The starting design is an antibody Fv that sits across a helical patch and a neighbouring loop of bacterial large ribosomal subunit protein uL22. Every structure here is a model, and every effect on binding is a computational judgement of the modelled interface, not a measurement.

Target: MTATAALRHLRMSPRKLRPLCNEVRGKKVGDAVSFLMACRRKAAVPLLKLVRSAVANADRKGGVDVDNLYIRELLCDQGVTMKRWLTRAKGSASPILKRSSHLKVVLDEFTQ

Starting design: VH: QVQLVESGGGVVQPGRSLRLSCAASGFTFSDKSMHWVRQAPGKGLEWVAIIKKNSKFKYYADSVKGRFTISRDNSKNTLHLQMNSLRAEDTAIYYCARTNGDDLLALLSYAMDVWGQGTTVTVSS VL: QSVLTQPPSVSEAPRQRVTISCSGSSSYIDRNTVNWYQQFPGKAPKLLIYYDNQRPSGVSDRFSGSKSGTSASLAISGLQSEDEAYYYCAAWDYDRRVVVFGGGTKLTVL

This is the structural model for those sequences.
């Protein structure tokens, strides 16, 4: 029994998200939520939202106990990168890359 | 609006059985985990059992394992506690309570946000 | 080992701040989330705080929860005579699959 959730077109670079993904991948849902709630980084907010959605999906299906769920997969893929231009006082423009990400979580039952 | 009402309490002799019921109204009963919590006269709260929205998952306090059975009938919005082999130590007010699964943090902490008024069970010779 | 310990009673003057502690064995409070309940005599308990520090809607912001080390705390600011009640901490014991209640604390407003 698995449950999934995704956040597409998240306006945050994979570089900020992947370290937290690595920290929570493989954790029981309760441990992952505890970690993300204590985390001060902005990237924790969308990850907590993603986990919340996946737990809600698992709960709707029935047949699973939330305490037996763990994060089996947590994927962070690069989305569309947009360019923006910053005009400097010296008369030049510097490109600003606005990266995006797609997140997907797969929850599974913690069984042997 | 949201309401839980317990019934089925009474006076029984040790070794006998009693069945408690809890009627729920004002919310989607089938979506919530439900608990029984008891309080002996002059004492603190003691958790008894939980049944998840999926009736497949049930957990009990050690003090009642093997003697008590929690169950639910989602079609009638009722929660039950079958209490067998009753002992004097089971004398208490029995409350039913709900955990709201719509809030992840409430779900994970087993927060009991709605309680009934309780029904009294007295086990005496 | 999963027993939660509360002082039997605390008291404080009106309009002051009081804290009620809830202690567990080594790492128990750190590993498990703590809920707080208020109970007036003859009434059912009421949820005040869940998941350490979350306040349900309808609960005054005079109530707050925190935890540090081996202990969780319920703080009540602007103390009022209506706050006289019993206060219980509780935790879901993840390993044992049970809810554990503390022994309760009687709050007296002087």
């Amino acid at each position: 029994m698995t449950a999934t959730a995704a956040l597409r077109h998240l306006r945050m670079s994979p570089r900020k998200l992947r370290p937290l993904c690595n920290e929570v991948r493989g954790k029981k849902v309760g441990d992952a939520v505890s970690f993300l709630m204590a985390c001060r980084r902005k990237a924790a907010v969308p990850l907590l939202k993603l986990v919340r959605s996946a737990v809600a999906n698992a709960d709707r299906k029935g047949g699973v106990d939330v305490d037996n769920l763990y994060i089996r997969e947590l994927l962070c893929d690069q989305g569309v990168t947009m360019k923006r231009w910053l005009t400097r006082a010296k008369g030049s423009a510097s490109p600003i890359l606005k990266r995006s990400s797609h997140l997907k979580v797969v929850l599974d039952e913690f069984t042997q | 609006q949201v309401q839980l009402v317990e019934s089925g309490g009474g006076v029984v002799q040790p070794g006998r059985s009693l069945r408690l019921s809890c009627a729920a109204s004002g919310f989607t009963f089938s979506d919530k985990s439900m608990h029984w919590v008891r309080q002996a006269p002059g004492k603190g709260l003691e958790w008894v059992a939980i049944i998840k929205k999926n009736s497949k998952f049930k957990y009990y306090a050690d003090s009642v394992k093997g003697r008590f059975t929690i169950s639910r009938d989602n079609s009638k919005n009722t929660l039950h506690l079958q209490m067998n082999s009753l002992r004097a130590e089971d004398t208490a007010i029995y409350y039913c309570a709900r955990t709201n699964g719509d809030d992840l943090l409430a779900l994970l902490s087993y927060a009991m946000d709605v309680w009934g008024q309780g029904t009294t069970v007295t086990v005496s010779s | 080992q999963s027993v939660l310990t509360q002082p039997p009673s605390v008291s404080e003057a009106p309009r002051q701040r009081v804290t009620i502690s809830c202690s567990g064995s080594s790492s128990y409070i750190d590993r498990n989330t703590v809920n707080w309940y208020q109970q007036f005599p003859g009434k059912a308990p009421k949820l005040l705080i869940y998941y350490d520090n979350q306040r349900p809607s309808g609960v005054s912001d005079r109530f707050s929860g925190s935890k540090s080390g081996t202990s969780a705390s319920l703080a009540i600011s602007g103390l009022q005579s209506e706050d006289e009640a019993y206060y219980y901490c509780a935790a879901w014991d993840y390993d044992r699959r049970v809810v554990v209640f503390g022994g309760g604390t009687k709050l007296t407003v002087l």

Numbering runs sequentially along each chain. On the target's helices, heavy-chain Leu104, Leu105 and Leu108 of CDR-H3 cover Gly30, Val33, Met37, Arg52 and Val55. Light-chain Tyr51 lies beside them at Ser34 and Met37, and heavy-chain Lys53 forms a salt bridge with Asp59.

Along the target's loop, heavy-chain Phe57 rests on Gly63, Val64 and Asp65, and heavy-chain Leu107 on Val66. Heavy-chain Lys52 and Tyr59 bond to Asp65, while heavy-chain Tyr110 and light-chain Trp92 and Tyr94 bond to Asp67. Light-chain Arg97 reaches Asn68. Each step mutates the incumbent, the best design so far, and is compared with it.

The predicted affinity of the light-chain Y94W+R97I variant comes out far behind the starting design's. Tyr94 lay against the target's Lys28 and Asp67, hydrogen bonding to the Asp67 backbone, and Arg97 bonded to Asn68. The variant has no reliable pose, so its contacts cannot be read. Isoleucine cannot replace arginine's polar bonds, but either mutation could be responsible.

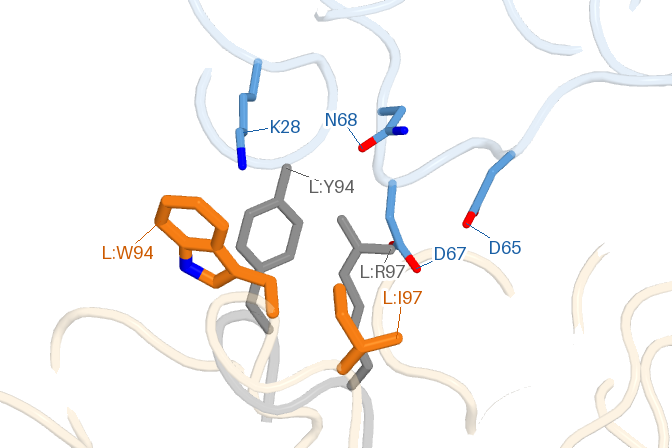
Light-chain Y94W+R97I by the target's Lys28, Asp65, Asp67 and Asn68, with old side chains gray, new ones orange and target residues blue. Throughout, dashed lines are the polar contacts of just the one model drawn; the description keeps to bonds found in a majority of the models.

With the starting design as the baseline, heavy-chain N54D raises predicted affinity. In CDR-H2, Asn54 only brushed the target's Gly62, Gly63 and Val64, whereas Asp54 hydrogen bonds to the Gly63 backbone. Heavy-chain Lys56 also settles against Gly63, and heavy-chain Leu108 against Val66. A carboxylate accepts backbone hydrogen bonds well and may help seat this edge of the interface. This variant becomes the incumbent.

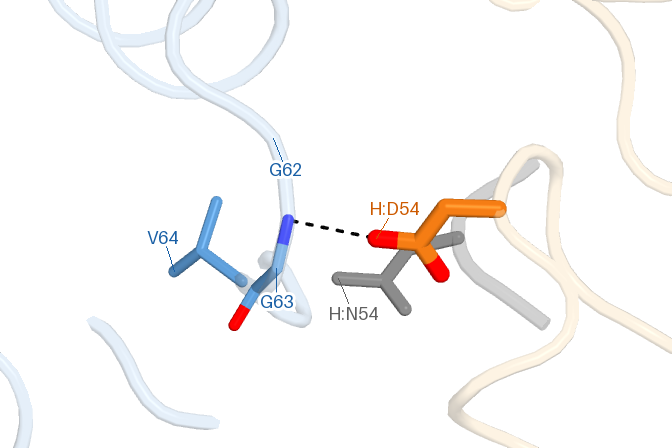
Heavy-chain N54D beside the target's Gly62, Gly63 and Val64.

Where heavy-chain L104F is made, modelled affinity is roughly preserved. Phenylalanine covers the same target residues that leucine does in the incumbent: Val33, Arg52 and Val55. Light-chain Trp92 gains packing on Asp67, but heavy-chain Leu107 and Leu108 leave Val66, and Leu108 also leaves Gly30. The ring seems to fit without a net benefit, and the incumbent stays.

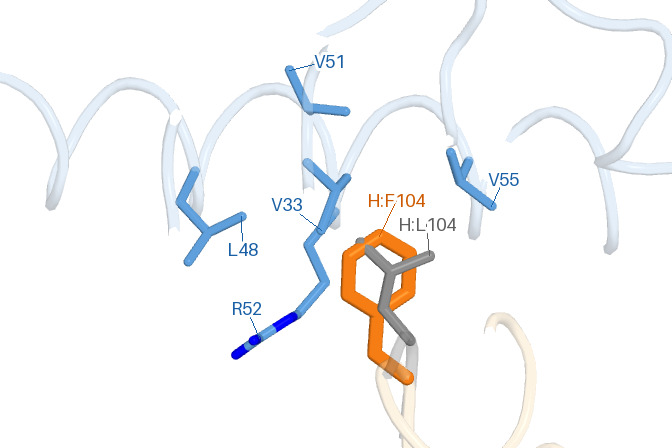
Heavy-chain L104F among the target's Val33, Leu48, Val51, Arg52 and Val55.

When heavy-chain D54L + light-chain Y51M is introduced, the complex is predicted to be weaker. Leu54 lies against the target's Gly63 and Val64, and Met51 against Val33 and Met37, but the hydrogen bonds to the Gly63 and Ser34 backbones are gone. Heavy-chain Lys56 and Phe57 also lose Gly63. Nonpolar contact apparently fails to repay these losses, though the two mutations' shares are unknown.

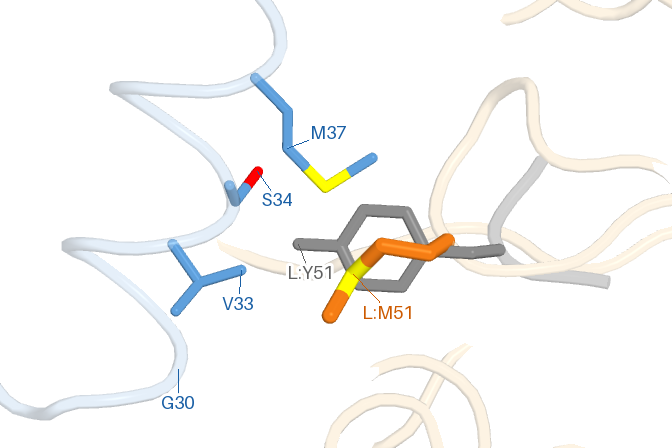
Light-chain Y51M near the target's Gly30, Val33, Ser34 and Met37.

For heavy-chain F57L+L107A, the computed effect on binding is strongly unfavorable. Phe57 spanned the target's Gly63 to Asp65, and Leu107 covered Val66. Shrinking both removes nonpolar surface along one continuous stretch of loop, which may be why no dependable pose emerges. The step does not separate the two losses.

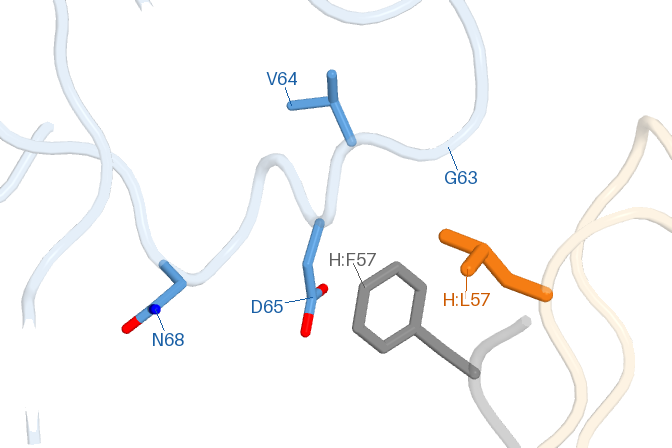
Heavy-chain F57L by the target's Gly63, Val64, Asp65 and Asn68.

Set against the incumbent, the light-chain Y51N variant falls far behind in predicted affinity. This CDR-L2 tyrosine hydrogen bonded to the backbone of the target's Ser34, while asparagine holds no lasting contact. Heavy-chain Lys56, Leu107 and Leu108 also lose Gly63, Val66 and Val33, respectively. Asparagine is polar but probably too short to reach the helix, and the binder's seating changes well beyond the mutation.

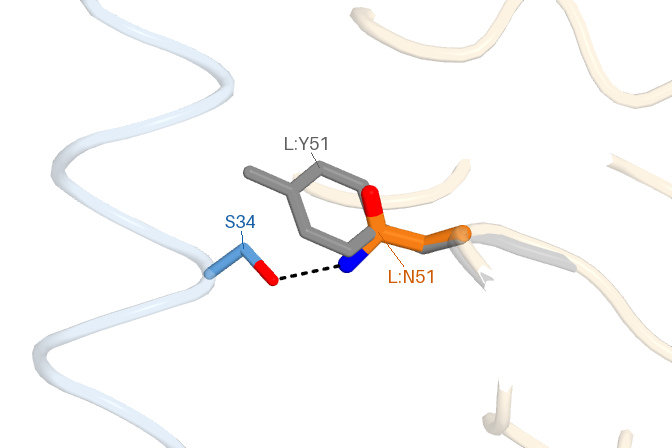
Light-chain Y51N and the target's Ser34, with the old binder superposed on the new pose.

Relative to the incumbent, light-chain R97Q sharply lowers expected affinity. In the incumbent, this CDR-L3 arginine forms a salt bridge with the target's Asp65 and a hydrogen bond with Asn68. Glutamine merely grazes Asp65 and Asp67. Light-chain Tyr94 loses its bond to the Asp67 backbone, and new bonds from light-chain Tyr51 do not compensate. The acidic loop seems to need arginine's charge and reach, which would also fit the earlier result with isoleucine.

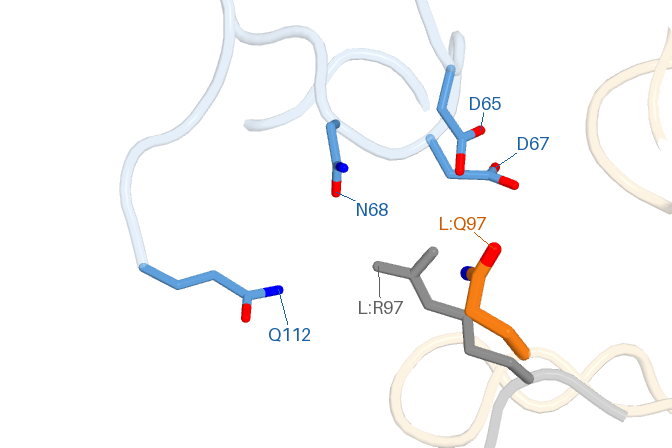
Light-chain R97Q near the target's Asp65, Asp67, Asn68 and Gln112.

With heavy-chain Y59N+Y110F, modelled affinity drops steeply. Tyr59 hydrogen bonded to the target's Asp65, and Tyr110 both bonded to and lay against Asp67. Asparagine shortens the first side chain and phenylalanine removes the hydroxyl from the second. No trustworthy pose results. Leaving both carboxylates short of a donor is a plausible cause, though neither mutation is tested alone.

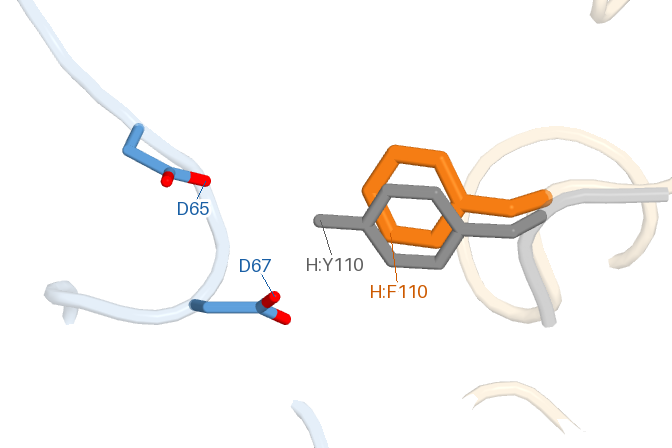
Heavy-chain Y110F by the target's Asp65 and Asp67, with the variant superposed on the earlier design's pose.

Introducing light-chain Y94R gives a complex that is predicted to be tighter. Tyr94 rested on the target's Asp67 and bonded to its backbone. Arg94 instead forms a salt bridge with Asp31, on a helix. That charge pair appears to outweigh both the tyrosine's contacts and the lost packing of heavy-chain Leu108 on Gly30, perhaps because Asp67 has other partners. The incumbent now carries heavy-chain N54D and light-chain Y94R.

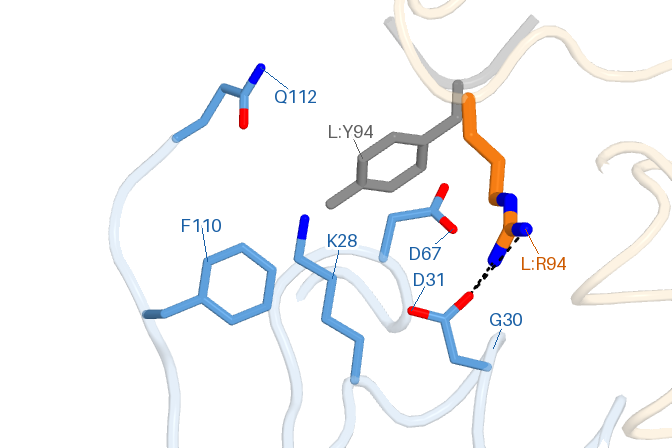
Light-chain Y94R among the target's Lys28, Gly30, Asp31, Asp67, Phe110 and Gln112.

The predicted effect of heavy-chain F57G+L107V is unfavorable for binding. Val107 still reaches the target's Val66, but Gly57 gives up all of the ring's packing on Gly63, Val64 and Asp65. Heavy-chain Lys53 loses its bond to the Asp59 backbone, while heavy-chain Lys52 gains a salt bridge to Asp67. The missing ring is the likelier cause, although it is not isolated. This pair costs less than F57L+L107A did on its own background, so size at position 57 cannot explain everything.

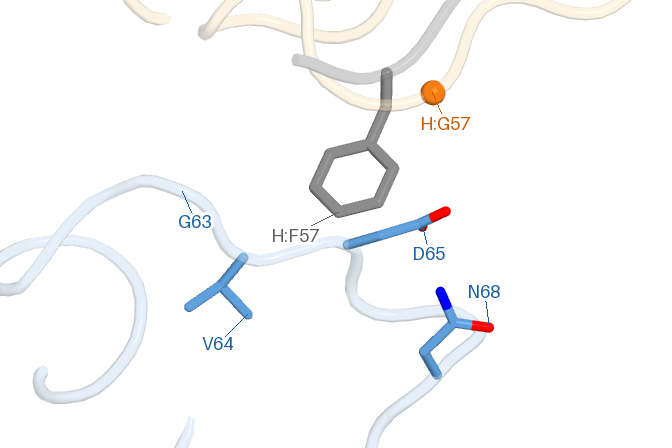
Heavy-chain F57G by the target's Gly63, Val64, Asp65 and Asn68.

The heavy-chain L104F + light-chain V99Y variant comes out ahead of the incumbent in computed affinity. Phe104 adds the target's Val33 to the Arg52 and Val55 that leucine covers in this background. Neither valine nor tyrosine at light-chain 99 keeps a target contact. Elsewhere in the light chain, Arg31 gains a salt bridge with the target's Asp31, Tyr51 a bond to Ser34, and Arg97 a bond to the Asp67 backbone. Heavy-chain Leu107 leaves Val66.

L104F alone was neutral on an earlier incumbent, so the gain could come from an indirect effect of Tyr99, from the pair, or from the changed background. Both mutations are carried forward.

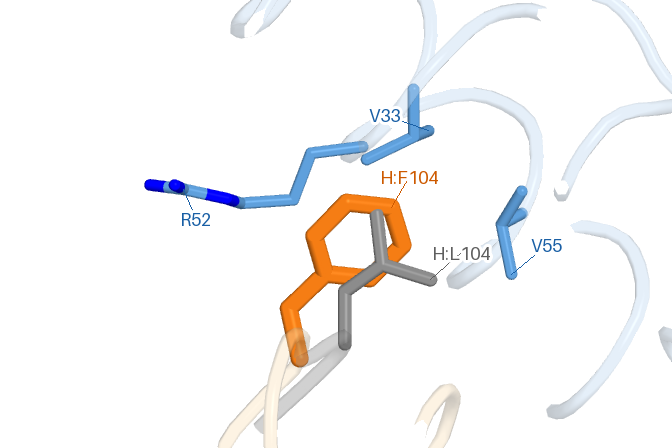
Heavy-chain L104F against the target's Val33, Arg52 and Val55.

Taking this new incumbent as the baseline, heavy-chain D54S+T99S keeps predicted affinity about level. Ser54 only skims the target's Gly63, where aspartate made a hydrogen bond, and heavy-chain position 99 stays out of contact. Heavy-chain Lys53 loses its bond to the Asp59 backbone, but heavy-chain Lys52 gains packing on Asp65 and a salt bridge with Asp67. These changes may cancel, and the Gly63 bond looks dispensable in this setting. The incumbent stays.

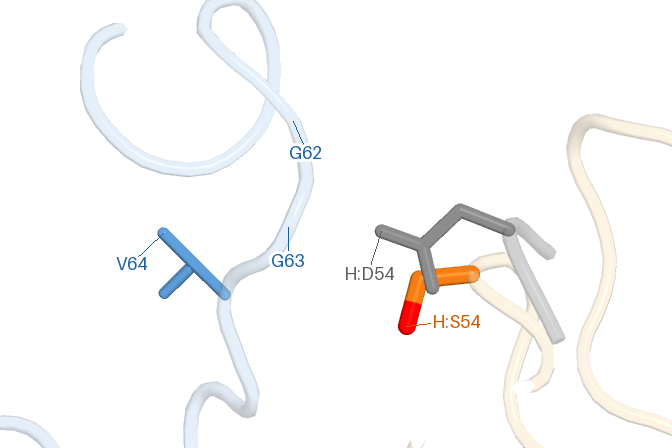
Heavy-chain D54S beside the target's Gly62, Gly63 and Val64.

Where heavy-chain D102N + light-chain R96L is made, expected affinity is about unchanged. The pair removes a negative charge from CDR-H3 and a positive one from CDR-L3. Neither position engages the target steadily before or after, which probably explains the flat result. The pair is not kept.

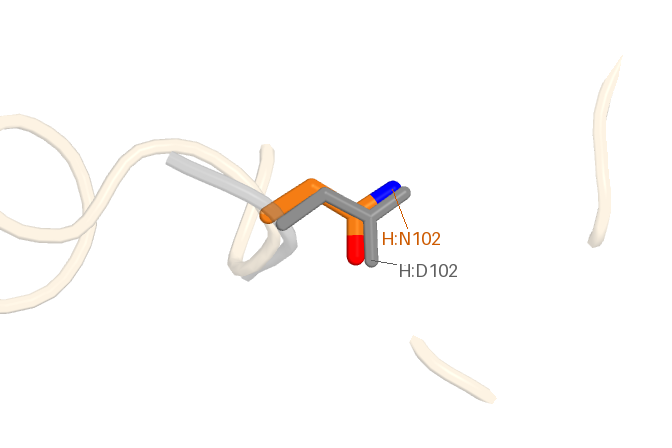
Heavy-chain D102N, with no target residue near enough to draw.

When light-chain R96L is introduced alone, the modelled complex is about as tight as before. Leucine, like arginine, has no settled contact here, so the preceding step is unlikely to have hidden two opposing effects. Unlike its neighbour Arg97, this arginine has no target partner to lose. The incumbent is unchanged.

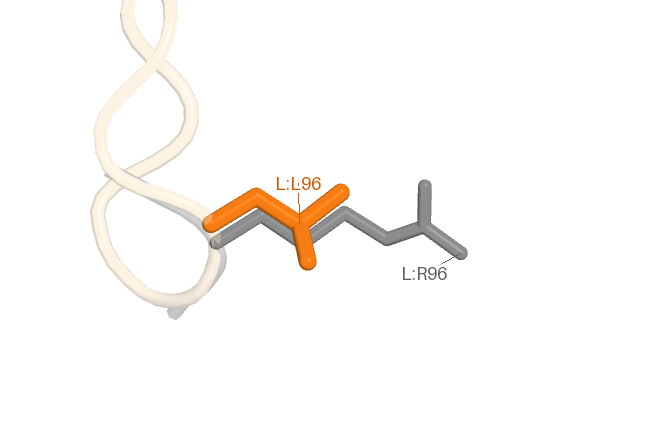
Light-chain R96L, with no target residue within drawing range.

For heavy-chain K53V+L108V, the computed effect on binding is unfavorable. Lys53 held the target's Asp59 through a salt bridge and a backbone hydrogen bond, and Leu108 rested on Val33. Both valines fall out of contact, and light-chain Arg97 loses its salt bridge with Asp65. Added contacts from heavy-chain Lys52 and light-chain Tyr51 do not make up the difference. Valine looks too short at both sites, but the cost cannot be divided between them.

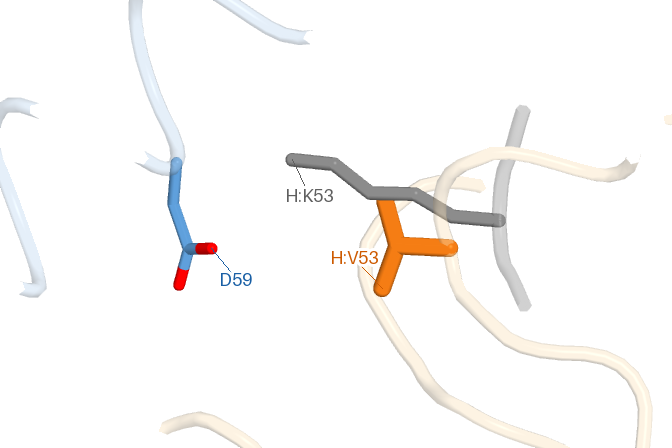
Heavy-chain K53V and the target's Asp59.

The predicted affinity of the heavy-chain S55A variant comes out about even with the incumbent's. Neither side chain at this CDR-H2 position holds on to the target, so the hydroxyl seems to contribute little. Heavy-chain Lys52 picks up a salt bridge with Asp67 without an evident benefit, and the mutation is not kept.

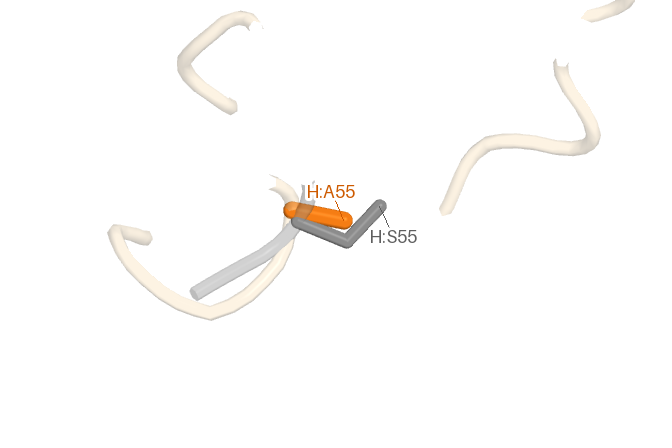
Heavy-chain S55A, with no target residue close enough to show.

Against the incumbent, the reversion light-chain R94Y lowers predicted affinity. Arg94 lay on the target's Gly30 and paired with Asp31. Tyrosine spreads over Lys28, Gly30 and Asp67 and bonds to the Gly30 backbone, but the salt bridge disappears, as does the bond from light-chain Tyr51 to Ser34. Arginine is thus preferred in two backgrounds, suggesting that matching the charge of Asp31 matters more than touching more residues.

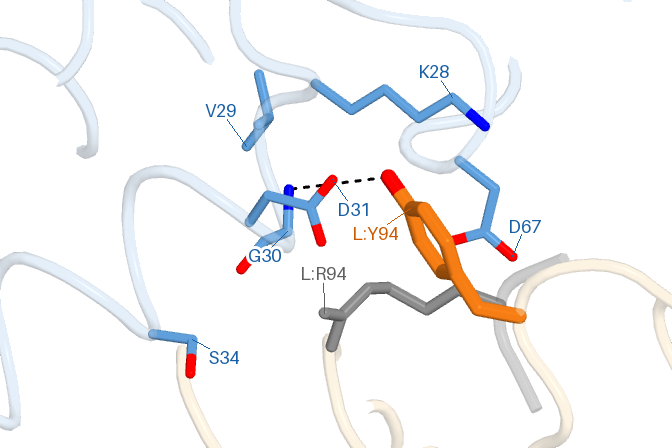
Light-chain R94Y among the target's Lys28, Val29, Gly30, Asp31, Ser34 and Asp67.

The best design overall carries heavy-chain N54D+L104F and light-chain Y94R+V99Y. Its modelled interface is confident, and it is predicted to bind far better than the starting design.

Final design: VH: QVQLVESGGGVVQPGRSLRLSCAASGFTFSDKSMHWVRQAPGKGLEWVAIIKKDSKFKYYADSVKGRFTISRDNSKNTLHLQMNSLRAEDTAIYYCARTNGDDFLALLSYAMDVWGQGTTVTVSS VL: QSVLTQPPSVSEAPRQRVTISCSGSSSYIDRNTVNWYQQFPGKAPKLLIYYDNQRPSGVSDRFSGSKSGTSASLAISGLQSEDEAYYYCAAWDRDRRVYVFGGGTKLTVL

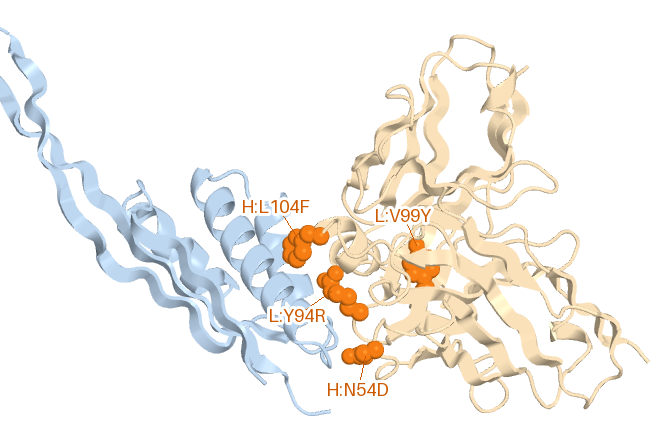
The final complex, with the target pale blue, the binder pale orange and the side chains that differ from the start as orange spheres.

The predictions favor a binder that meets this target's aspartates with long, positive side chains and hydrogen bond donors. Single mutations give the clearest support to light-chain Arg97 at the target's Asp65 and Asn68, light-chain Arg94 at Asp31, and light-chain Tyr51 at Ser34. Paired mutations, less decisively, favor keeping heavy-chain Tyr59 and Tyr110 on Asp65 and Asp67, and heavy-chain Lys53 on Asp59. Heavy-chain Lys52 and light-chain Arg31, Trp92 and Asp95 complete the polar network, the last pairing with the target's Lys28, but none is tested directly.

The nonpolar surfaces appear to want bulk: heavy-chain Phe57 over the target's Gly63 to Asp65, phenylalanine or leucine at heavy-chain 104 over Val33, Arg52 and Val55, and heavy-chain Leu105 and Leu108 on Met37 and Val33. Aspartate is favored over asparagine at heavy-chain 54, and serine seems tolerated there. Light-chain Tyr99 is retained with its role unresolved, while heavy-chain 55, 99 and 102 and light-chain 96 accept the changes tried. The predictions argue against shortening the side chains that reach the target, removing the charges that face its aspartates, and trading several hydrogen bonds for nonpolar contact.